Predicted effects of edits to an antibody Fv against a HicB family antitoxin

The target was a type II toxin-antitoxin system HicB family antitoxin from uncultured Slackia sp.

Target sequence: MGKYIYDAVLTPEEEGGYSVDVPALPGCFTCGDDYRDAVFMAADAMKTWIAAALADGRALPPYERAEAPEGCERVSVFVEALED

Starting Fv, numbered sequentially along each chain: VH: EVQLVESGGGLVQPGGSLRLSCATSGYLSDHASIHWVRQAPGKGLEWVASIWLYTGKTNYNQRFKGRFTISLDKSKRTAYLQMNSLRAEDTAVYYCASYLFYDSDYWGQGTLVTVSS VL: DIQMTQSPSSLSASVGDRVTITCRASQSVTYYGNNYLHWYQQKPGKAPKVLISYNGRLASGVPSRFSGSGSGTDFTLTISSLQPEDFATYYCQHHTFSSWTFGQGTKVEIK

The predicted pose of the binder on its target:
Amino acid sequence: MGKYIYDAVLTPEEEGGYSVDVPALPGCFTCGDDYRDAVFMAADAMKTWIAAALADGRALPPYERAEAPEGCERVSVFVEALED
Amino acid sequence: EVQLVESGGGLVQPGGSLRLSCATSGYLSDHASIHWVRQAPGKGLEWVASIWLYTGKTNYNQRFKGRFTISLDKSKRTAYLQMNSLRAEDTAVYYCASYLFYDSDYWGQGTLVTVSS
Amino acid sequence: DIQMTQSPSSLSASVGDRVTITCRASQSVTYYGNNYLHWYQQKPGKAPKVLISYNGRLASGVPSRFSGSGSGTDFTLTISSLQPEDFATYYCQHHTFSSWTFGQGTKVEIK
Repeated sequence: MGKYIYDAVLTPEEEGGYSVDVPALPGCFTCGDDYRDAVFMAADAMKTWIAAALADGRALPPYERAEAPEGCERVSVFVEALED
Repeated sequence: EVQLVESGGGLVQPGGSLRLSCATSGYLSDHASIHWVRQAPGKGLEWVASIWLYTGKTNYNQRFKGRFTISLDKSKRTAYLQMNSLRAEDTAVYYCASYLFYDSDYWGQGTLVTVSS
Repeated sequence: DIQMTQSPSSLSASVGDRVTITCRASQSVTYYGNNYLHWYQQKPGKAPKVLISYNGRLASGVPSRFSGSGSGTDFTLTISSLQPEDFATYYCQHHTFSSWTFGQGTKVEIK
């Protein structure tokens, strides 16, 4: 199991909840019903993204601190994924 | 394998309404979204709306001024596009597509909507 | 709102020709070194299909004569030697977690 960290950016939605992107991981998008749920979904999306990339033999991007736009939340998310 | 099948297209008079369906089969991750994209005859692709499978939250192309509503029935594994106050310029083939992460998108075959007197 | 502008709107070419299509975004679509710019191919009567993701990753089954180049706001799709099955309309596309935006398309026709 490899240990990985990337920043997620959580964008609040008008009707509640968040849209989530992980800027260092291309196309890693998800969503959550509230802040806590969005952080869990970010972690699960990252795990799934990393596992697929590693299965394809792709190199993972380095960590980079994300910049969250005004009104958005930045959160650093730790995940474990298989790294064979 | 994921498959998407659109239905509900047809001929409708201006000012009328129509509901399109996008039936999905196969596994779709909770991280996926369903999108509607339309194409008028001889014209390019135009994104209409999307919905998150997990939250059911929606996004819209502002151009449609709230005339179109995307929705999801998870139990039927079906997304819908409700189209109201239809105009001749809404005549198009309407595609549904799913998106998950990088190059993981699937498209249906489209359903034709014709708005004419 | 990011707008995508393709050039040319159409072109005529012969089998074996090198073809280039450009796409310009109204603002940068390169984030953290990743190009959020995709290329689609559409044949008449068919749904579009993704050709190149992130301006460089060929979709499964797409031949290596297709390539993407560029970054920031200016991107190019290249077909190094046009084949009969490549006569189609090509779209660039940008997407975020909340929206998709297509260029207006480039039709590649037989000369």

All structures and binding effects described here were computed, not measured.

The first variant combined heavy Tyr54 to Phe with heavy Phe101 to Tyr, and predicted affinity decreased sharply. In CDR-H2, Phe54 lacked the hydroxyl to hydrogen-bond with target Asp37 and kept only its contact with target Met41. In CDR-H3, Tyr101 still met target Thr48 and Trp49 but lost Cys28 and Ala45. A hydroxyl may be unwelcome in that largely nonpolar patch, although either edit could have caused the decline.

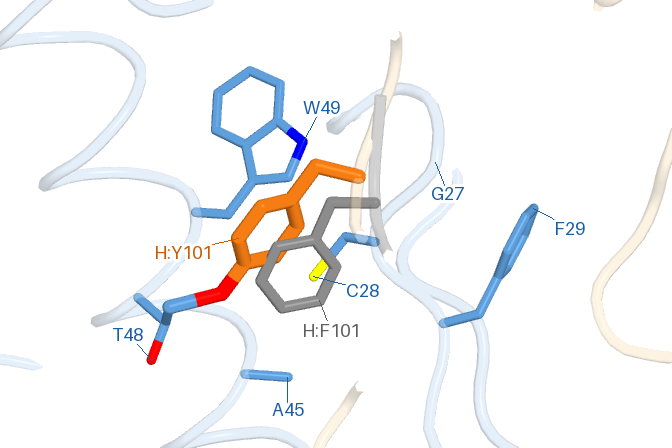
Heavy Phe101 (gray) to Tyr (orange), with target residues in blue, including Cys28, Ala45, Thr48 and Trp49. The close-ups each come from a single predicted structure, whose polar contacts are dashed; a bond that most other predictions lack is treated as absent in the text.

Heavy Tyr54 to Thr with heavy Thr55 to Ser had a negative predicted effect. Thr54 reached only target Met41, and Ser55 merely grazed target Cys31 and Asp33, where threonine had rested against both and Gly32. Shortening the two neighbours together probably left this stretch poorly covered.

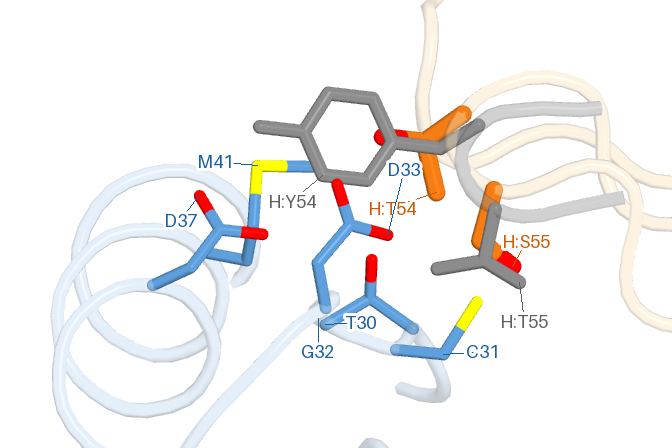
Heavy Tyr54 to Thr and Thr55 to Ser, beside target Cys31, Gly32, Asp33, Asp37 and Met41.

Heavy Thr55 to Leu with heavy Tyr99 to Leu left predicted affinity about the same. Leu55 preserved the contacts with target Cys31, Gly32 and Asp33. In CDR-H3, Leu99 gave up tyrosine's contact with target Phe29 and its hydrogen bond to the Gly27 backbone. A new salt bridge from heavy Lys57 to target Glu15 may have compensated.

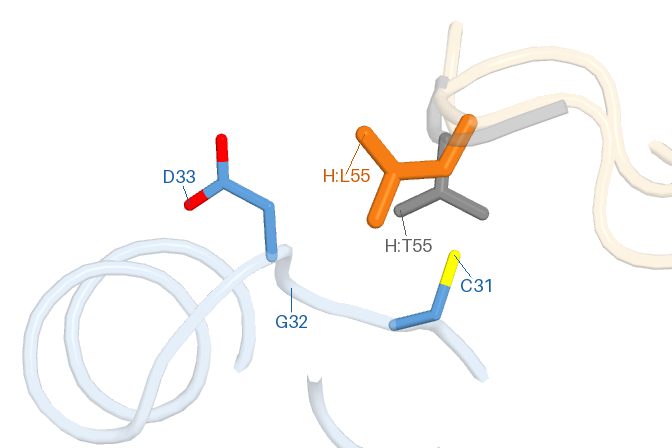
Heavy Thr55 to Leu, beside target Cys31, Gly32 and Asp33.

The predicted effect of light Tyr54 to Ala with light His95 to Ile was roughly neutral. Ala54, in CDR-L2, stayed against target Pro26 but lost the hydrogen bond to the Gly27 backbone, suggesting that this bond was dispensable. Ile95, in CDR-L3, met target Phe29 as histidine had.

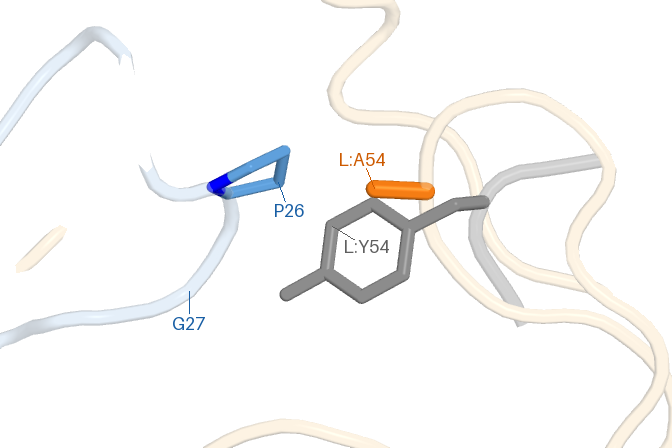
Light Tyr54 to Ala, beside target Pro26 and Gly27.

A variant carrying heavy Trp52 to Pro and heavy Tyr54 to His was, by the model, about as likely to bind as the parent sequence. Pro52 kept target Cys31 but lost Phe29 and Thr30. His54 reproduced much of tyrosine's role, lying against target Cys31 and Met41 and hydrogen-bonding to Asp37. Light Phe97 gained contacts with target Thr30 and Cys31, perhaps offsetting the missing tryptophan.

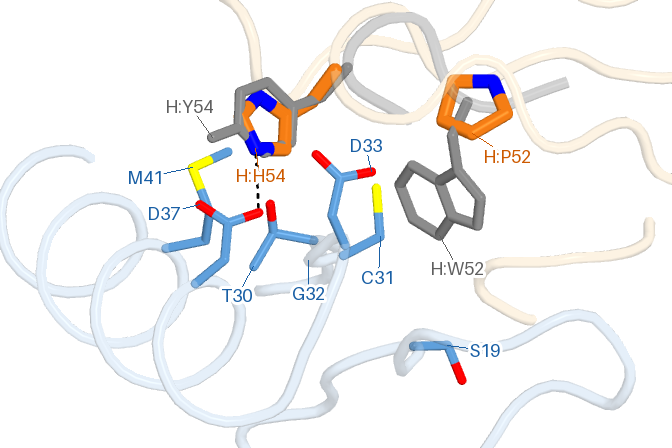
Heavy Trp52 to Pro and Tyr54 to His, near target Thr30, Cys31, Asp37 and Met41.

Heavy Tyr54 to Ser with light Tyr54 to His made little difference to predicted affinity. Light His54 retained target Pro26 without the Gly27 bond. Heavy Ser54 only brushed the target and made no bond to its Asp37, so that bond was apparently not essential either. Elsewhere, heavy Lys57 exchanged a hydrogen bond to the target Gly16 backbone for a salt bridge with Glu13.

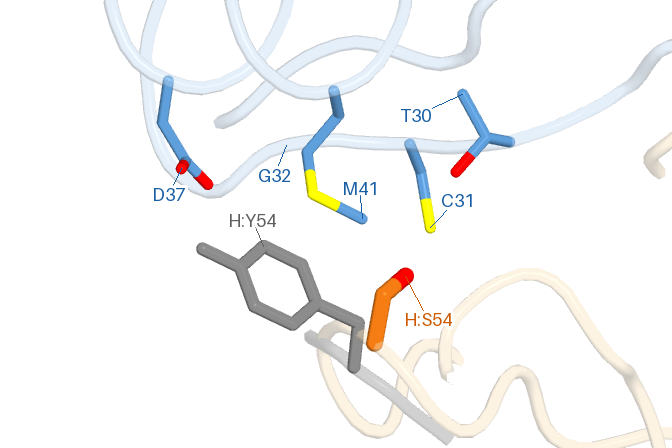
Heavy Tyr54 to Ser, near target Thr30, Cys31, Asp37 and Met41.

Heavy Tyr54 to Glu with heavy Phe101 to Lys had a strongly negative predicted effect. The complex could not be modelled reliably, leaving no contacts to interpret. Plausibly, glutamate was repelled by target Asp37, or lysine brought a charge into the nonpolar patch around target Ala45 and Trp49. No edit had yet been kept, so the starting design remained the parent sequence.

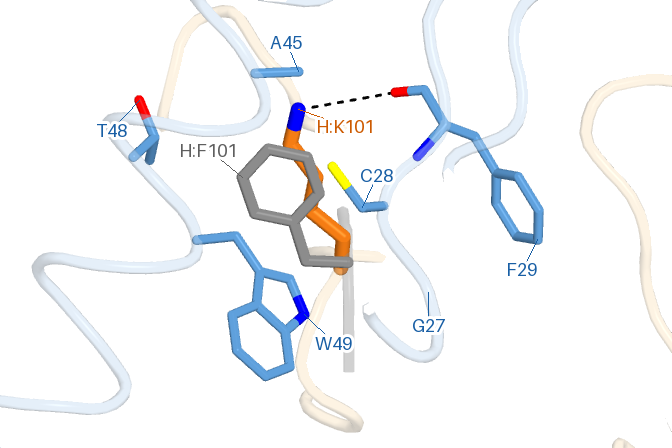
Heavy Phe101 to Lys, shown with target Cys28, Ala45, Thr48 and Trp49.

With the single edit heavy Tyr102 to Phe, predicted affinity increased. This CDR-H3 tyrosine had touched target Trp49 and hydrogen-bonded to Arg58. Phenylalanine left Arg58 and settled against Trp49, Ala52 and Ala53 on the target helix, a nonpolar surface that probably suited a ring without a hydroxyl. The edit entered the parent sequence.

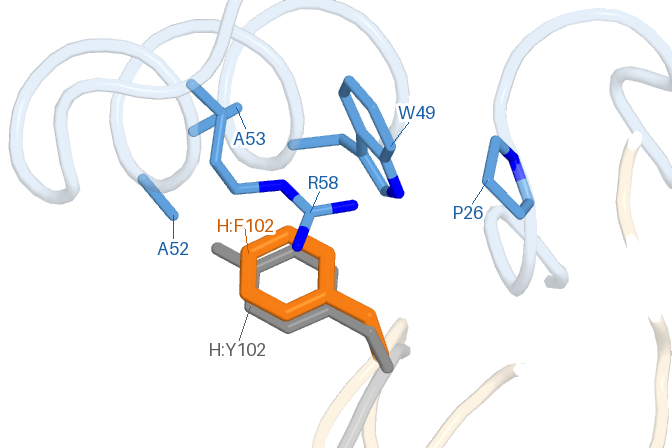
Heavy Tyr102 to Phe, near target Trp49, Ala52, Ala53 and Arg58.

Heavy Phe101 to Leu was about level with the parent sequence by the score and was not kept. Leucine lost target Trp49 but held Cys28, Ala45 and Thr48, suggesting that hydrophobic bulk mattered more here than aromaticity.

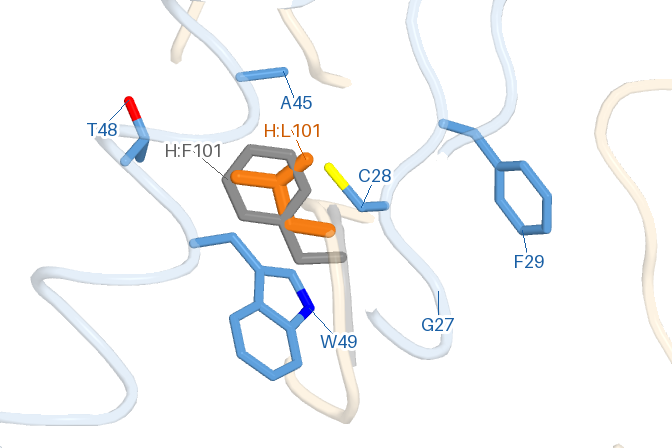
Heavy Phe101 to Leu, near target Cys28, Ala45, Thr48 and Trp49.

Heavy Lys57 to Ile with light Phe97 to Trp had a positive predicted effect. Ile57, in CDR-H2, surrendered a salt bridge with target Glu15 while staying against Glu13. Trp97, in CDR-L3, kept target Ser19 and Phe29, reached Glu13 and hydrogen-bonded to the Thr30 backbone. The larger ring and its NH donor offered a possible explanation, but the two edits were not tested separately. Both were carried forward.

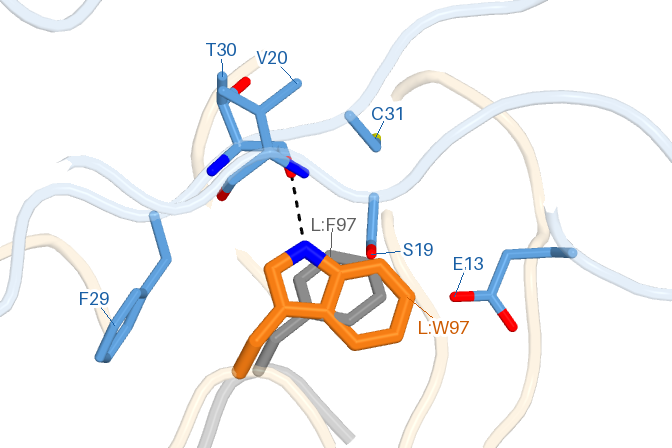
Light Phe97 to Trp, near target Glu13, Ser19, Phe29 and Thr30.

Predicted affinity was essentially unchanged by heavy Ile57 to Lys with light Trp97 to Leu. Lys57 left target Glu13 and bonded to the Gly16 backbone. Leu97 lost the bond to target Thr30 and lay against Asp21 and Phe29. New contacts from light Tyr31 to target Asp21 and Pro23 may have made up the difference. Neither edit was retained.

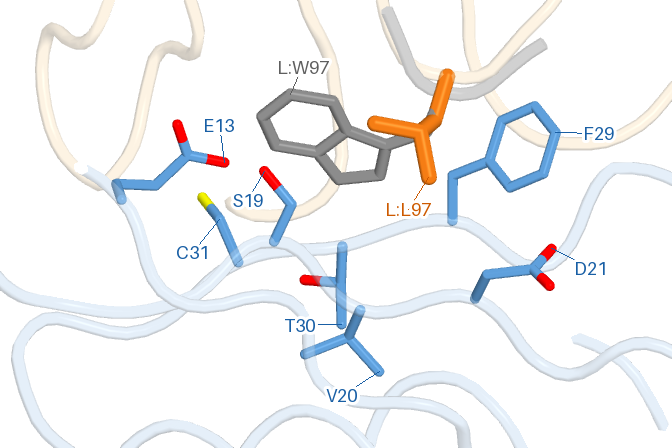
Light Trp97 to Leu, near target Ser19, Asp21, Phe29 and Thr30.

Heavy Thr55 to Ile with heavy Ile57 to Lys was inferior by the score, and the parent sequence stood. Ile55 kept target Cys31 and Gly32 but lost Asp33. Lys57 formed a salt bridge with target Glu13, which light Trp97 no longer touched. These shifts did not clearly explain the result, since the preceding variant had tolerated similar losses.

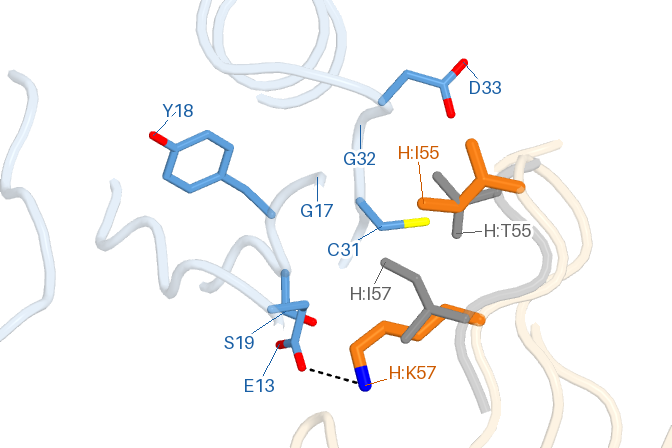
Heavy Thr55 to Ile and Ile57 to Lys, near target Glu13, Cys31, Gly32 and Asp33.

Light Tyr54 to Trp with light His95 to Asn made the design more likely to bind, by the model. Trp54 lay across target Pro26 and Gly27, replacing the backbone hydrogen bond with packing, while Asn95 only skimmed target Phe29, as histidine did in the parent sequence. Light Trp97 also traded target Glu13 for Asp21. A broad ring may suit the proline-glycine loop, though the gain could not be assigned to one edit. Both joined the parent sequence.

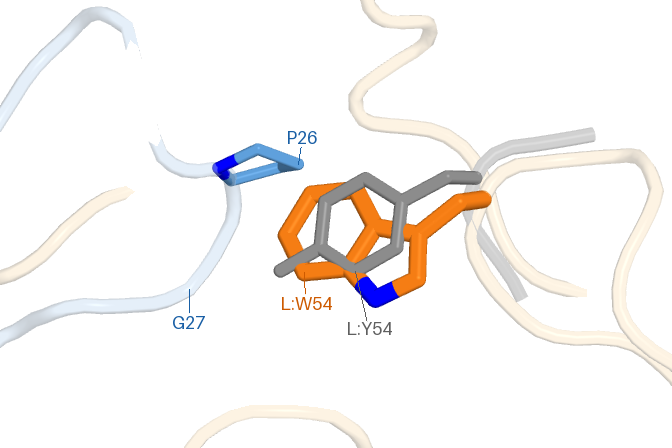
Light Tyr54 to Trp, beside target Pro26 and Gly27.

After heavy Tyr54 to Lys and heavy Tyr99 to Phe, predicted affinity decreased. Lys54 formed salt bridges with target Asp33 and Asp37, but Phe99 had no stable hold on target Phe29, and heavy Phe102 lost target Trp49, Ala52 and Ala53. The loss of CDR-H3 packing may have outweighed the new charge pairs. The edits were dropped.

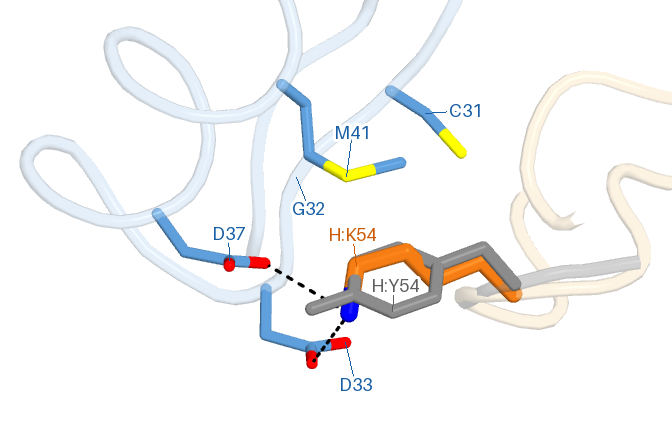
Heavy Tyr54 to Lys, near target Cys31, Asp33, Asp37 and Met41.

Heavy Thr55 to Gly with light Trp97 to Phe was less likely to bind, by the model, and was not adopted. Without a side chain, Gly55 scarcely reached target Cys31 and Asp33. Phe97 made no persistent contact, whereas tryptophan had covered target Thr11, Ser19, Asp21 and Phe29. Reduced packing at either site could have been responsible.

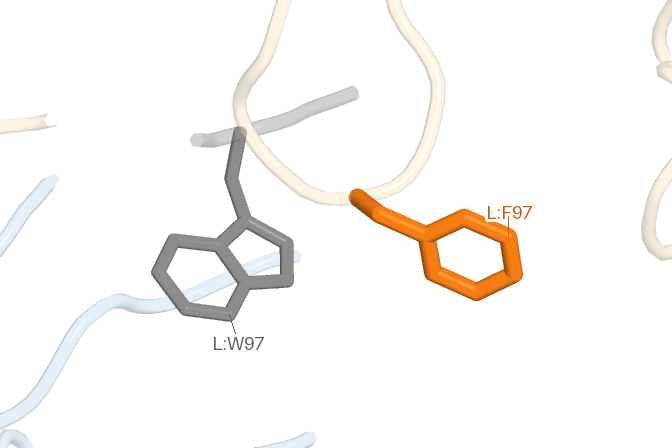
Light Trp97 to Phe, with the old binder overlaid on the new pose and no target residue near enough to draw.

The best design carried heavy Lys57 to Ile and Tyr102 to Phe, together with light Tyr54 to Trp, His95 to Asn and Phe97 to Trp. By the score, it was far superior to the starting design, and its interface was predicted with confidence.

Final sequence: VH: EVQLVESGGGLVQPGGSLRLSCATSGYLSDHASIHWVRQAPGKGLEWVASIWLYTGITNYNQRFKGRFTISLDKSKRTAYLQMNSLRAEDTAVYYCASYLFFDSDYWGQGTLVTVSS VL: DIQMTQSPSSLSASVGDRVTITCRASQSVTYYGNNYLHWYQQKPGKAPKVLISWNGRLASGVPSRFSGSGSGTDFTLTISSLQPEDFATYYCQHNTWSSWTFGQGTKVEIK

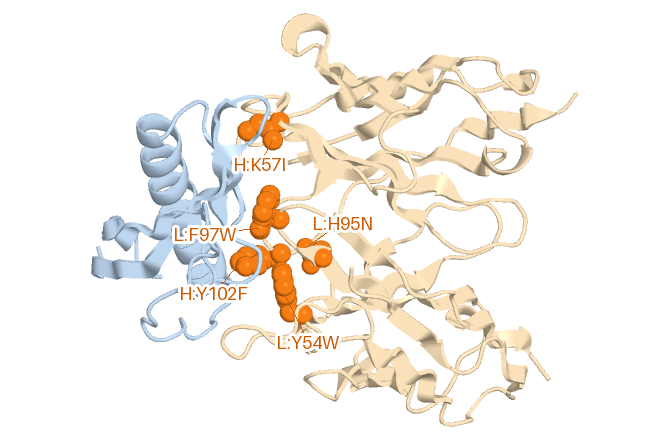
The whole final complex, with the target pale blue, the binder pale orange and side chains that differ from the start as orange spheres.

Overall, the predictions favored nonpolar side chains against the target helix: Phe or Leu at heavy 101, and Phe at heavy 102, the only improvement traced to a single edit. Within paired edits, they favored Trp at light 54 over target Pro26 and Gly27, alongside Asn at light 95, and Trp at light 97 over the target strands bearing Ser19 and Phe29, alongside Ile at heavy 57. Heavy Trp52, Tyr54 and Thr55 covered the surface around target Cys31, where some pairings tolerated Pro, His or Ser, and Leu at those respective positions. Heavy His31, hydrogen-bonded to target Thr30 and Asp44, and light Tyr32, against target Pro23, Glu64 and Ala66, also carried the interface but were never edited.

The predictions argued against Tyr or Lys at heavy 101, against Phe, Thr or a charged residue at heavy 54, and against shrinking heavy 55, although all of this evidence came from paired edits. New salt bridges to the target's acidic residues did not reliably raise predicted affinity, and close hydrophobic and aromatic packing appeared to be the better guide.